# Designing a minibinder for an actinomycete polyketide cyclase family protein

How can a small helical protein cover a surface where oily side chains lie beside charged groups and exposed backbone? Burying nonpolar atoms is generally favorable, but a polar group that loses its water needs a new partner. This site poses that problem across loops, strands and a helical stretch of the target, a polyketide cyclase / dehydrase and lipid transport protein from Actinomycetes.

The target sequence, which may be one domain of the protein: MAKSYASAVVAATAERVWQVVRDFNGLPGWHPAIASSVIEDNRPSAEVGCVRYLTMRDGGSVRERLTVLDDLDKSYTYEMLEGPFPVRGYLATVRVFAITETDQAFVEWYAHYDAEGADEPDLDKTFSAGVFATGLTGLSRSMNG

The starting minibinder, 63 residues long: EELEKMTREELEELFIEALKEKREKYPKDKKAQFKLFIAYFEFFEADNNKEEQIETLEKLLKQ

Predicted starting complex, target first:
């Protein structure tokens, strides 16, 4: 069992940030590694159980199912059904917290997964830095650009 | 040699096209697909080091 994690402060209110990230189909609008997203079977993008089909800039594809959407806690959780990563049981969460002192947002992105021990260092660097931190930087730029 | 004369944008386009070509070769081999994503990350992580980006591209083309 492995875990990957990144977090960032975003200079926008938690409410504004949550409205952007809660759009499960909106990832290409802020994540620089994602070229396109489509919700399979024309399902609503906020419907728990829907699957996003992502195409990455490098031509790879990922299929992910939304398993939890919690507007009160400003969090969503999804599982990876298919992708170019040697993982099993991949479950990831995006959470948005209000920083009451500054009225800014604190955003966490993390995942738990099983993998071969030899793959874990590369997977951790890939998810934590390549996917999560890169995405949070893109989110911050999209909110303030 | 010719790579050194390319703009950063031209290098990126060439790298992306090479990655896409390699992905089609063994589409079901998850470890091979993962190695291609690692190469993608290394290339764009070296954004301000053209020589390192060229090195990553040359390594990819050898595969």
């Amino acid at each position: 069992m492995a875990k990957s994690y990144a977090s960032a402060v975003v200079a926008a209110t938690a409410e504004r940030v949550w409205q952007v990230v809660r759009d499960f189909n909106g990832l290409p609008g802020w994540h620089p590694a994602i070229a396109s997203s489509v919700i399979e079977d024309n399902r609503p993008s906020a419907e728990v159980g829907c699957v996003r089909y992502l195409t990455m800039r490098d031509g790879g594809s990922v299929r992910e199912r939304l398993t939890v959407l919690d507007d009160l806690d400003k969090s969503y959780t999804y599982e990876m059904l298919e992708g170019p990563f040697p993982v099993r049981g991949y479950l990831a969460t995006v959470r948005v917290f209000a920083i009451t002192e500054t009225d800014q947002a604190f955003v966490e992105w993390y995942a738990h997964y099983d993998a071969e021990g030899a793959d874990e260092p590369d997977l951790d660097k890939t998810f934590s830095a390549g996917v999560f931190a890169t995405g949070l930087t893109g989110l911050s730029r999209s909110m303030n650009g | 040699e010719e790579l050194e004369k390319m703009t950063r944008e031209e290098l990126e386009e060439l790298f992306i096209e090479a990655l896409k070509e390699k992905r089609e070769k063994y589409p079901k081999d998850k470890k091979a697909q993962f190695k291609l994503f690692i190469a993608y990350f290394e290339f764009f992580e070296a954004d301000n080091n053209k020589e390192e980006q060229i090195e990553t591209l040359e390594k990819l083309l050898k595969q």

All structures and binding outcomes here are computed, and none has been checked by experiment.

In the starting model, the binder's first helix brings Leu19, Lys20 and Arg23 to the region around target Asp58. On its second helix, Phe34, Phe37, Tyr40 and Phe41 spread over a surface that includes target Ala33, Met56, Phe85, Thr126 and Gly130. Each design below mutates the working design, meaning the best binder so far, and is compared with it.

1. What does Arg23Leu do in the first helix?

Result: It is predicted to weaken binding greatly. Binder Arg23 forms a salt bridge with target Asp58, hydrogen bonds to that residue's backbone and lies along target Gly59 and Gly60. Leucine can supply neither polar interaction, which may explain the loss, although the mutant cannot be placed reliably on the target. The starting sequence remains the working design.

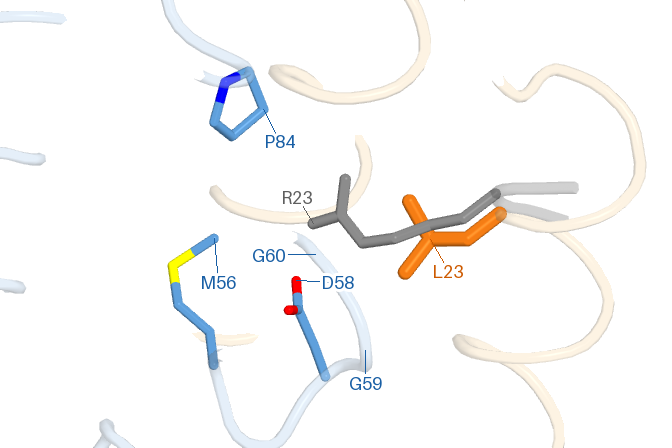
Arg23Leu is shown with the old side chain in gray, the new one in orange, and target Met56, Asp58, Gly59, Gly60 and Pro84 in blue. Each close-up shows one of several predicted models, with close polar atoms joined by dashes; the description keeps to bonds found in a majority of the models.

2. How does Lys30Ile + Gln33Ile fare in the second helix?

Result: Computed binding goes down sharply, and the pair is dropped. Binder Lys30 only grazes the target loop from Gly83 to Phe85, while binder Gln33 rests on target Pro84. The mutant has no dependable bound arrangement to inspect, and these modest original contacts do not explain so large a loss.

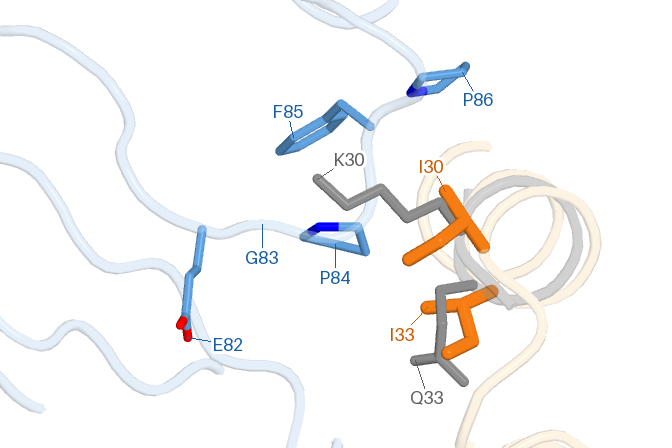
Lys30Ile + Gln33Ile is shown beside target residues Glu82 to Pro86.

3. What follows when Ile16Glu puts an acid on the first helix?

Result: Predicted binding is reduced, so isoleucine stays. Binder Ile16 lightly brushes target Arg57 and Asp58, whereas glutamate finds no lasting partner. Binder Lys20 also loses its contacts with target Asp58 and Gly59. One possible cause is repulsion between the new carboxylate and target Asp58.

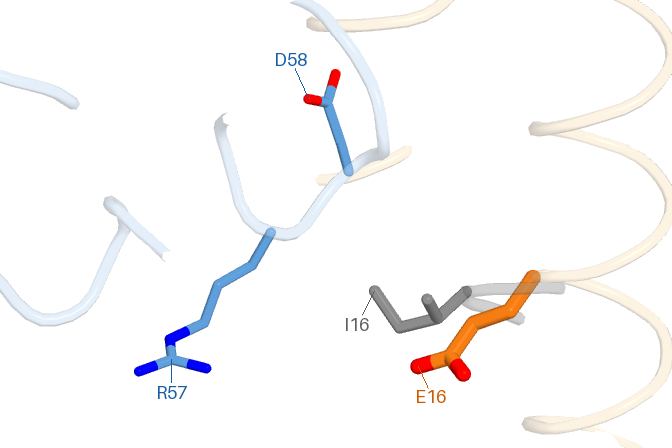
Ile16Glu is shown with target Arg57 and Asp58.

4. What is the effect of Phe37Met + Glu45Ala in the second helix?

Result: The modelled interface improves, and this becomes the working design. Binder Met37 keeps the ring's contacts with target Met56 and Phe85, but exchanges target Thr126 and Val131 for Gly60 and Pro84. Binder position 45 stays peripheral, now skimming target Ala129, Gly130 and Thr134 instead of Lys125. The whole binder shifts, and its Tyr40 gains packing against target Met56 and hydrogen bonds to the backbone of target Ala33 and Arg57. Some contacts disappear, including the salt bridge from binder Lys31 to target Asp119. Flexible methionine may let the helix settle more favorably, but neither mutation is tested alone.

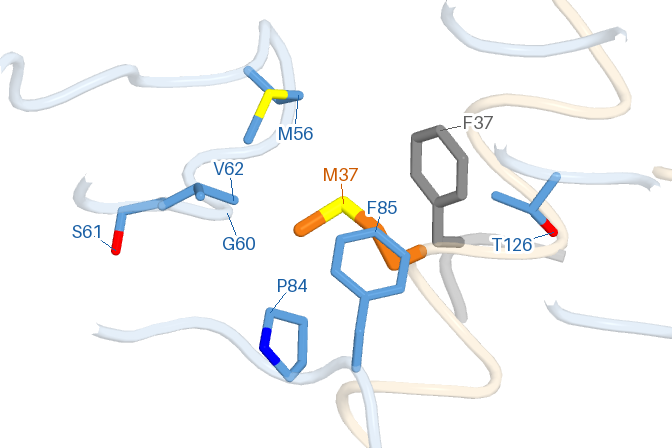
Phe37Met is shown among target Met56, Gly60, Pro84, Phe85 and Thr126.

5. How does the binder respond to Leu19Ser + Asn48Gly, in the first helix and a loop?

Result: This design comes out ahead in the prediction, and both mutations are carried forward. Binder Leu19 simply leans on target Asp58, while serine keeps that contact and adds a hydrogen bond. Binder Gly48 gives up the asparagine's faint contact with target Arg141. A hydroxyl plausibly suits the acidic neighbor better than a hydrocarbon does, though the loop mutation may also contribute.

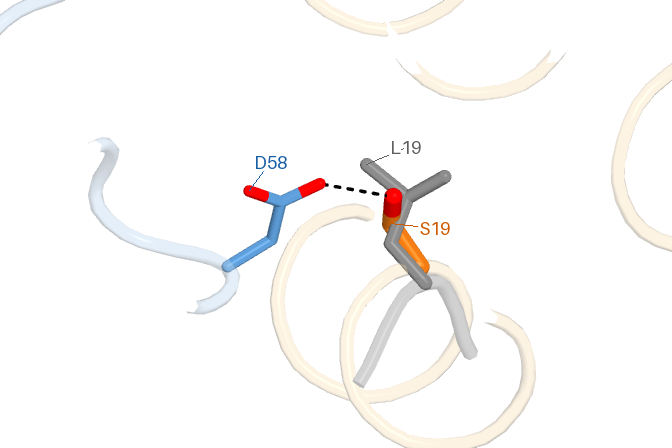
Leu19Ser is shown next to target Asp58.

6. What happens with Tyr40Ala in the second helix?

Result: The modelled interface deteriorates severely, and tyrosine is retained. Binder Tyr40 fits against target Ala33, Met56, Arg57 and Asp58 and hydrogen bonds to the backbone of Ala33 and Arg57. Alanine reaches only target Asp58. The tyrosine appears to tie two target loops to the binder, although this mutation cannot separate the value of its ring from that of its hydroxyl.

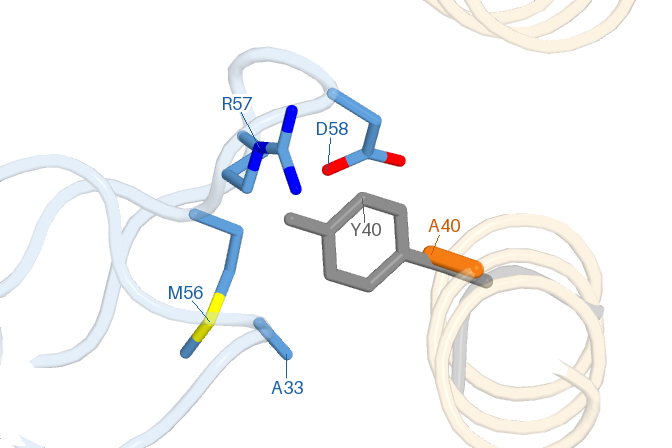
Tyr40Ala is shown with target Ala33, Met56, Arg57 and Asp58.

7. What does Phe41Arg do at the next position along?

Result: Predicted binding is greatly reduced, so the working design stands. Binder Phe41 now sits against target Ala33, Met56, Thr126, Gly130 and Val131, an uncharged and largely nonpolar patch. The prediction finds no convincing placement for the arginine mutant. A likely reason is the cost of burying a charge where nothing balances it.

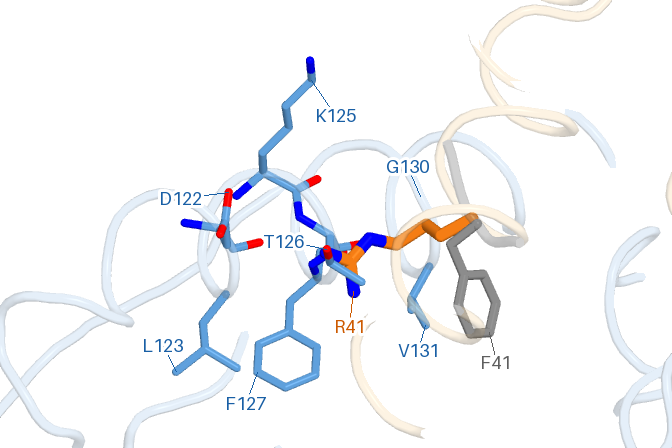
Phe41Arg is laid onto the earlier design's pose, near target Leu123, Thr126, Phe127, Gly130 and Val131.

8. What comes of Phe34Val + Phe44Trp, which shrinks one second-helix side chain and enlarges another?

Result: The pair comes out far behind in the prediction and is discarded. Binder Val34 keeps target Pro86 but no longer reaches Phe85 or Leu123. Binder Trp44 retains target Ala33 and Arg57 and adds Pro32. Elsewhere, binder Glu42 gains a salt bridge to target Lys125, while binder Glu12 stops packing against target Arg57. Lost nonpolar coverage at position 34 could be responsible, but so could an awkward fit of the larger ring.

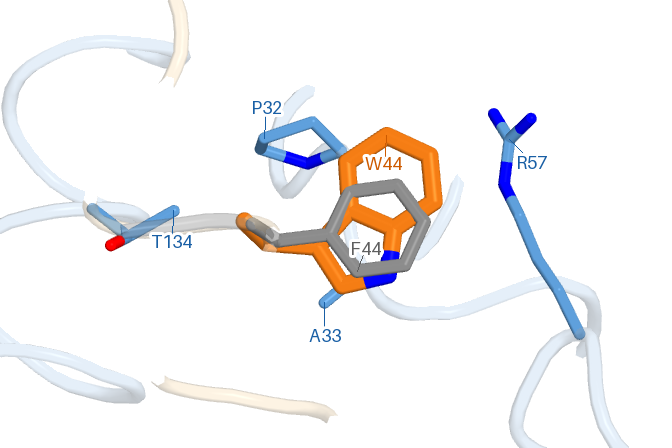
Phe44Trp is shown with target Pro32, Ala33, Arg57 and Thr134.

9. How does Phe34Met + Ile38Thr affect the same helix?

Result: Computed binding goes down, and neither mutation is kept. Binder Met34 touches target Pro84 and Pro86, leaving behind the ring's contacts with Phe85 and Leu123. Binder Ile38 lies against target Asp122, whereas threonine only skims target Thr126. As with valine, the replacement at position 34 misses target Phe85 and Leu123, suggesting that phenylalanine spans this gap better, though position 38 may share the blame.

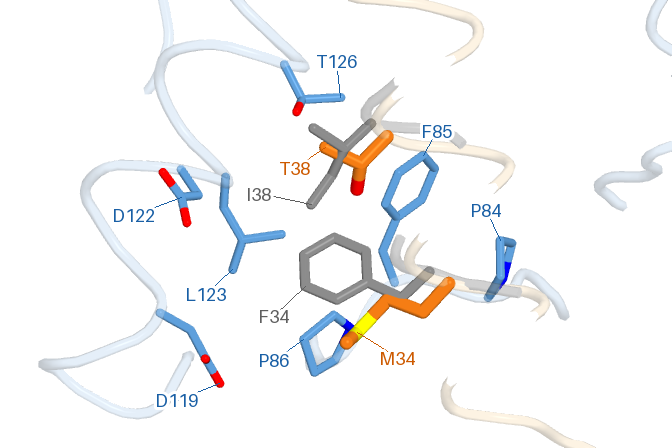
Phe34Met + Ile38Thr is shown with target Pro84, Phe85, Pro86, Asp122, Leu123 and Thr126.

10. What does Phe44Ile + Ala45Phe do near the end of the second helix?

Result: It is predicted to weaken binding substantially and is set aside. Binder Ile44 leaves target Ala33 and Arg57 and just grazes Thr134, while binder Phe45 settles against target Ala129. Binder Tyr40 also loses its hydrogen bond to target Ala33. A ring one position along points in a different direction from the helix, so it probably cannot stand in for the original.

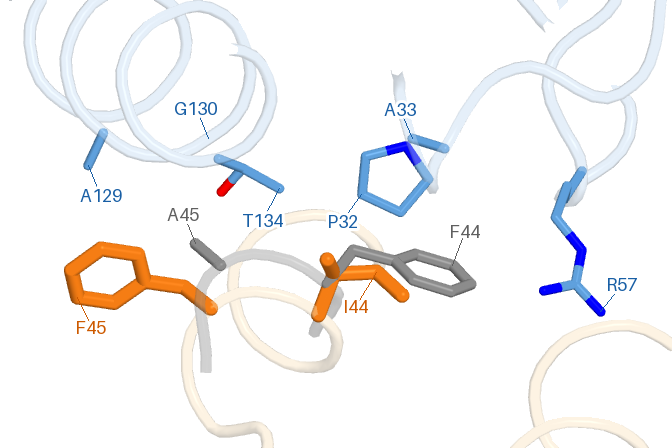
Phe44Ile + Ala45Phe is shown with target Pro32, Ala33, Arg57, Ala129, Gly130 and Thr134.

11. Where does Ser19Asn + Arg23Leu, on the first helix, leave the binder?

Result: Predicted binding is reduced, and the working design is unchanged. Binder Asn19 hydrogen bonds to target Asp58, as serine does. Binder Leu23 still touches that aspartate but loses the salt bridge and the contacts with target Gly59 and Gly60. Since Arg23Leu alone is harmful in design 1, it is the likelier cause here.

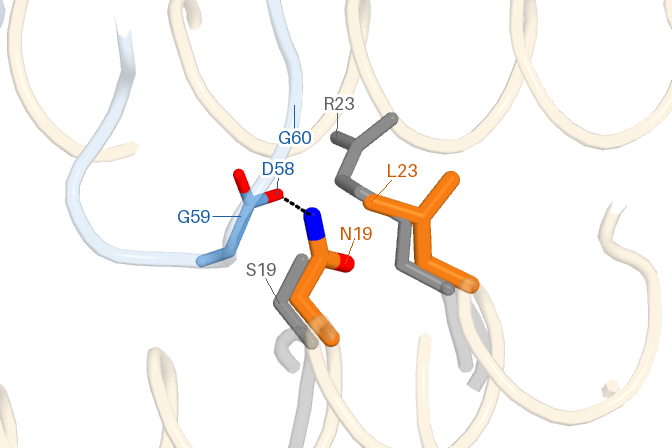
Ser19Asn + Arg23Leu is shown beside target Asp58, Gly59 and Gly60.

12. What happens when Phe44Arg is made alone?

Result: Computed binding drops steeply, so phenylalanine stays. Binder Arg44 contacts target Pro32 in place of Ala33 and Arg57, and binder Tyr40 again loses its hydrogen bond to target Ala33. A flat, neutral ring can lie against target Arg57, whereas another arginine may be repelled by it.

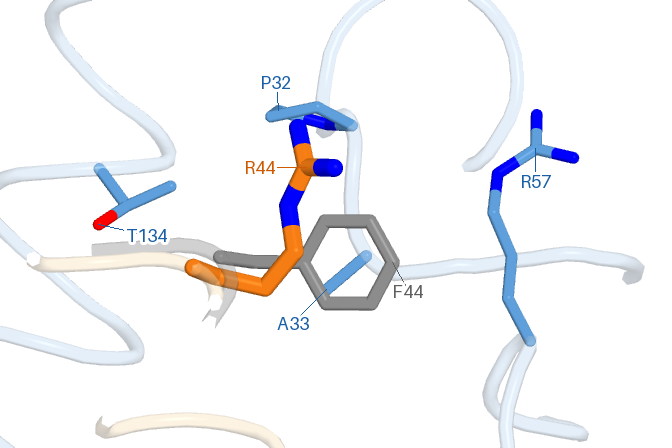
Phe44Arg is shown with target Pro32, Ala33, Arg57 and Thr134.

13. How does Glu12Tyr fare in the first helix?

Result: It is predicted to strengthen binding and joins the working design. Binder Glu12 lies against target Arg57 and forms a salt bridge with it, yet tyrosine makes no persistent target contact. Meanwhile, binder Phe44 gains contact with target Pro32. Releasing the arginine might let nearby residues fit better, but the contacts do not clearly explain the gain.

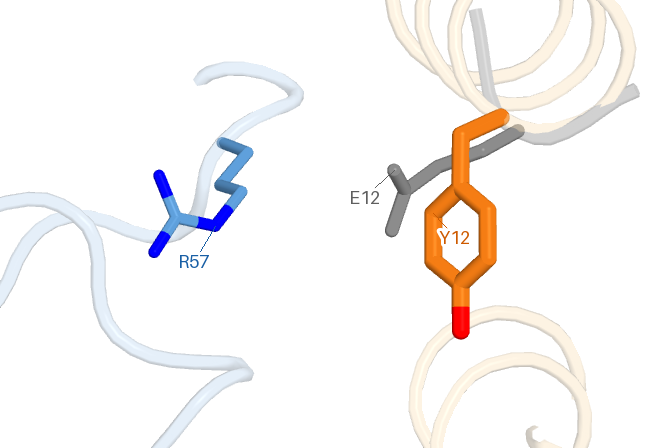
Glu12Tyr is shown with target Arg57.

14. What is the effect of Tyr40Phe + Phe44Gly, a turn apart on the second helix?

Result: The modelled interface deteriorates greatly, and the pair is rejected. Binder Phe40 preserves the tyrosine's packing but, lacking a hydroxyl, makes none of its hydrogen bonds to the target backbone. Binder Gly44 gives up target Pro32, Ala33 and Arg57, and glycine also tends to destabilize helices. Either mutation could account for much of the loss.

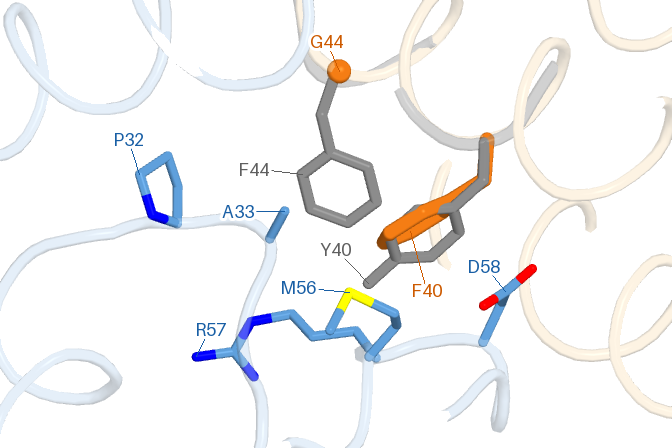
Tyr40Phe + Phe44Gly is shown with target Pro32, Ala33, Met56, Arg57 and Asp58.

15. What follows from Lys20Asp + Phe41Arg, one mutation in each helix?

Result: The design falls far behind in the prediction and is not kept. No trustworthy bound structure emerges. In the working design, binder Lys20 touches target Asp58, so aspartate could set like charges side by side. Binder Phe41 covers the nonpolar patch around target Met56 and Val131, and design 7 suggests that arginine there is enough for a large loss.

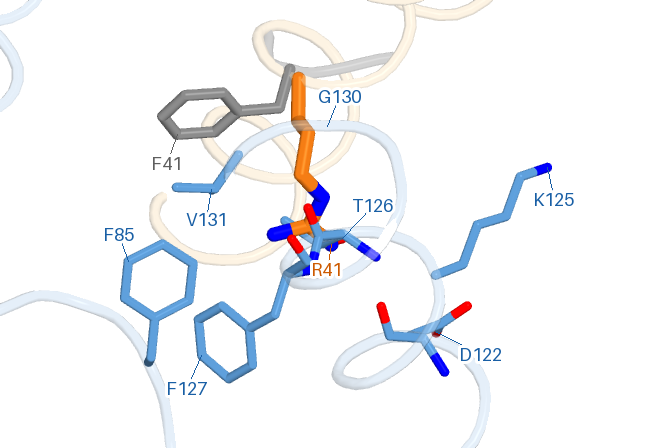
Phe41Arg is laid onto the earlier design's pose, near target Phe85, Thr126, Phe127, Gly130 and Val131.

16. How does the second helix respond to Ile38Gln + Tyr40His?

Result: Predicted binding is much reduced, and both mutations are dropped. Binder Gln38 keeps the contact with target Asp122. Binder His40 still meets target Met56 and hydrogen bonds to the Ala33 backbone, but loses the tyrosine's other packing and its bond to target Arg57. Binder Phe44 also parts from that arginine. Histidine may be too short to span both target loops, although its effect is not isolated.

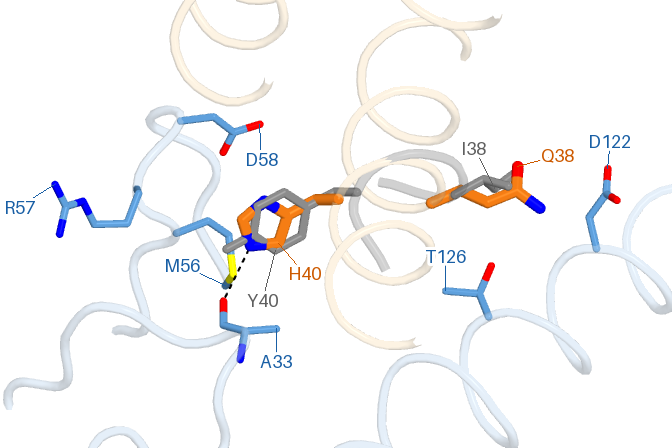
Ile38Gln + Tyr40His is shown with target Ala33, Met56, Arg57, Asp58, Asp122 and Thr126.

17. What does Arg23Phe + Phe44Met do across the two helices?

Result: Computed binding goes down by a wide margin, leaving the working design in place. Binder Phe23 keeps contact with target Asp58 and Gly60 but cannot form the salt bridge. Binder Met44 holds on to target Ala33 while losing Pro32 and Arg57. The missing charge pair and the reduced coverage probably both matter.

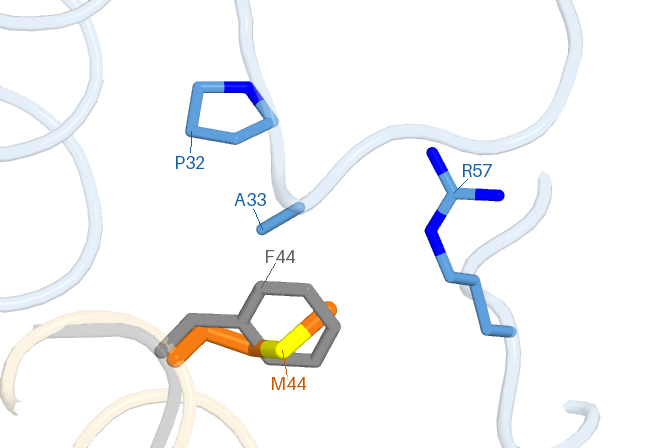
Phe44Met is shown with target Pro32, Ala33 and Arg57.

18. What happens when Phe44Glu places an acid near target Arg57?

Result: The mutation is predicted to weaken binding greatly and is not adopted. Binder Glu44 forms no salt bridge, and trades the ring's packing against target Pro32, Ala33 and Arg57 for a glancing contact with Pro32. Binder Tyr40 loses its contact with target Met56 and its hydrogen bond to target Arg57. With either charge faring poorly here, the ring's role seems to be covering this surface and supporting the neighboring tyrosine.

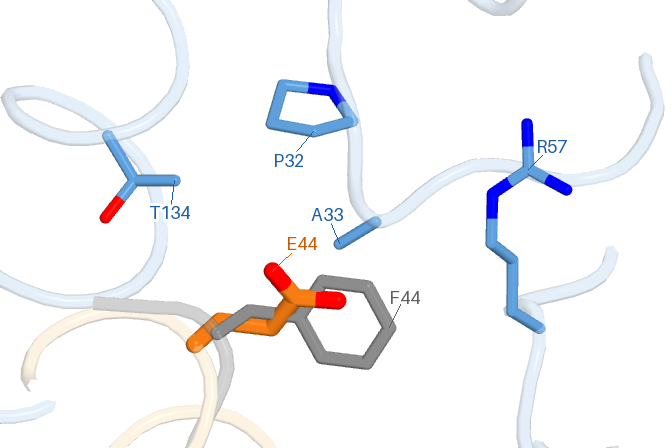
Phe44Glu is shown with target Pro32, Ala33, Arg57 and Thr134.

19. What comes of Glu9Asp in the first helix?

Result: Predicted binding is essentially unchanged, and the working design keeps glutamate. Neither side chain has a sustained contact with the target, so shortening it while preserving its charge presumably leaves the interface alone.

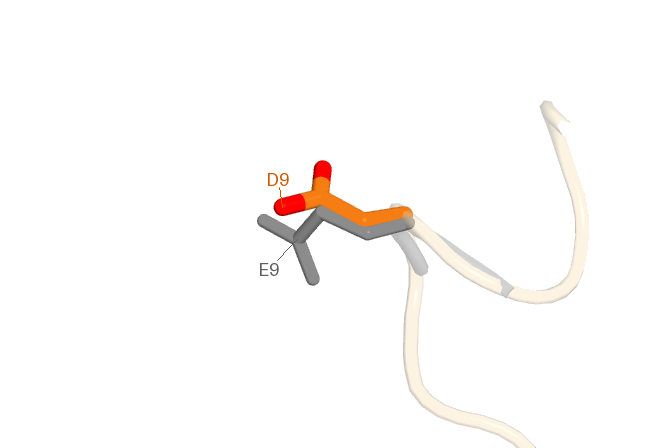
Glu9Asp is shown with no target residue close enough to be drawn.

The best design overall is design 13, which carries Glu12Tyr + Leu19Ser + Phe37Met + Glu45Ala + Asn48Gly. It comes out far ahead of the start in the prediction, and its interface is modelled with confidence.

Its sequence: EELEKMTREELYELFIEASKEKREKYPKDKKAQFKLMIAYFEFFAADGNKEEQIETLEKLLKQ

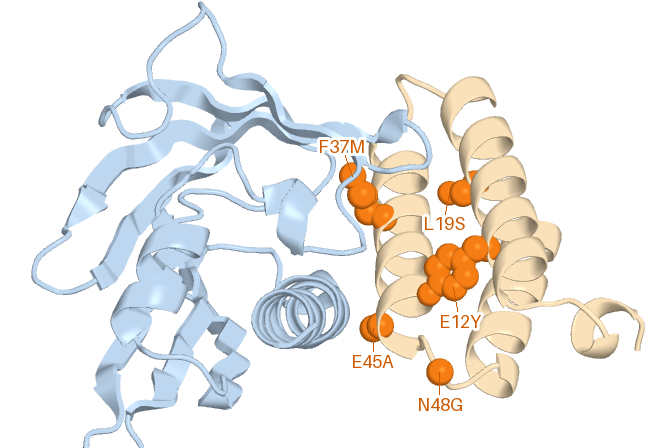
The final complex is shown with the target in pale blue, the binder in pale orange and the side chains that differ from the start as orange spheres.

For this target, the predictions favor an aromatic core on the binder's second helix, and single mutations give the clearest evidence at positions 40, 41 and 44. Binder Tyr40 combines ring packing with hydrogen bonds to the backbone of target Ala33 and Arg57. Binder Phe41 covers the nonpolar patch around target Met56 and Val131, and binder Phe44 lies across target Pro32, Ala33 and Arg57. Paired mutations give less direct support for binder Phe34 between target Phe85 and Leu123, and for flexible binder Met37 against target Met56 and Phe85.

On the first helix, the predictions favor polar partners for target Asp58: arginine at binder position 23 for a salt bridge, and probably a hydrogen bond donor such as serine at position 19. In the final model, binder Ile16, Lys20 and Ile38 add packing around the core, and binder Asp47 pairs with target Arg141, though no mutation tests that pair. Not every salt bridge needs preserving, since predicted binding improves in designs that lose those of binder Glu12 and Lys31.

The predictions argue against a charged side chain in place of binder Phe41 or Phe44, an acid at position 16, a nonpolar replacement for Arg23, isoleucines at positions 30 and 33 together, and trimming the aromatic side chains that carry the interface.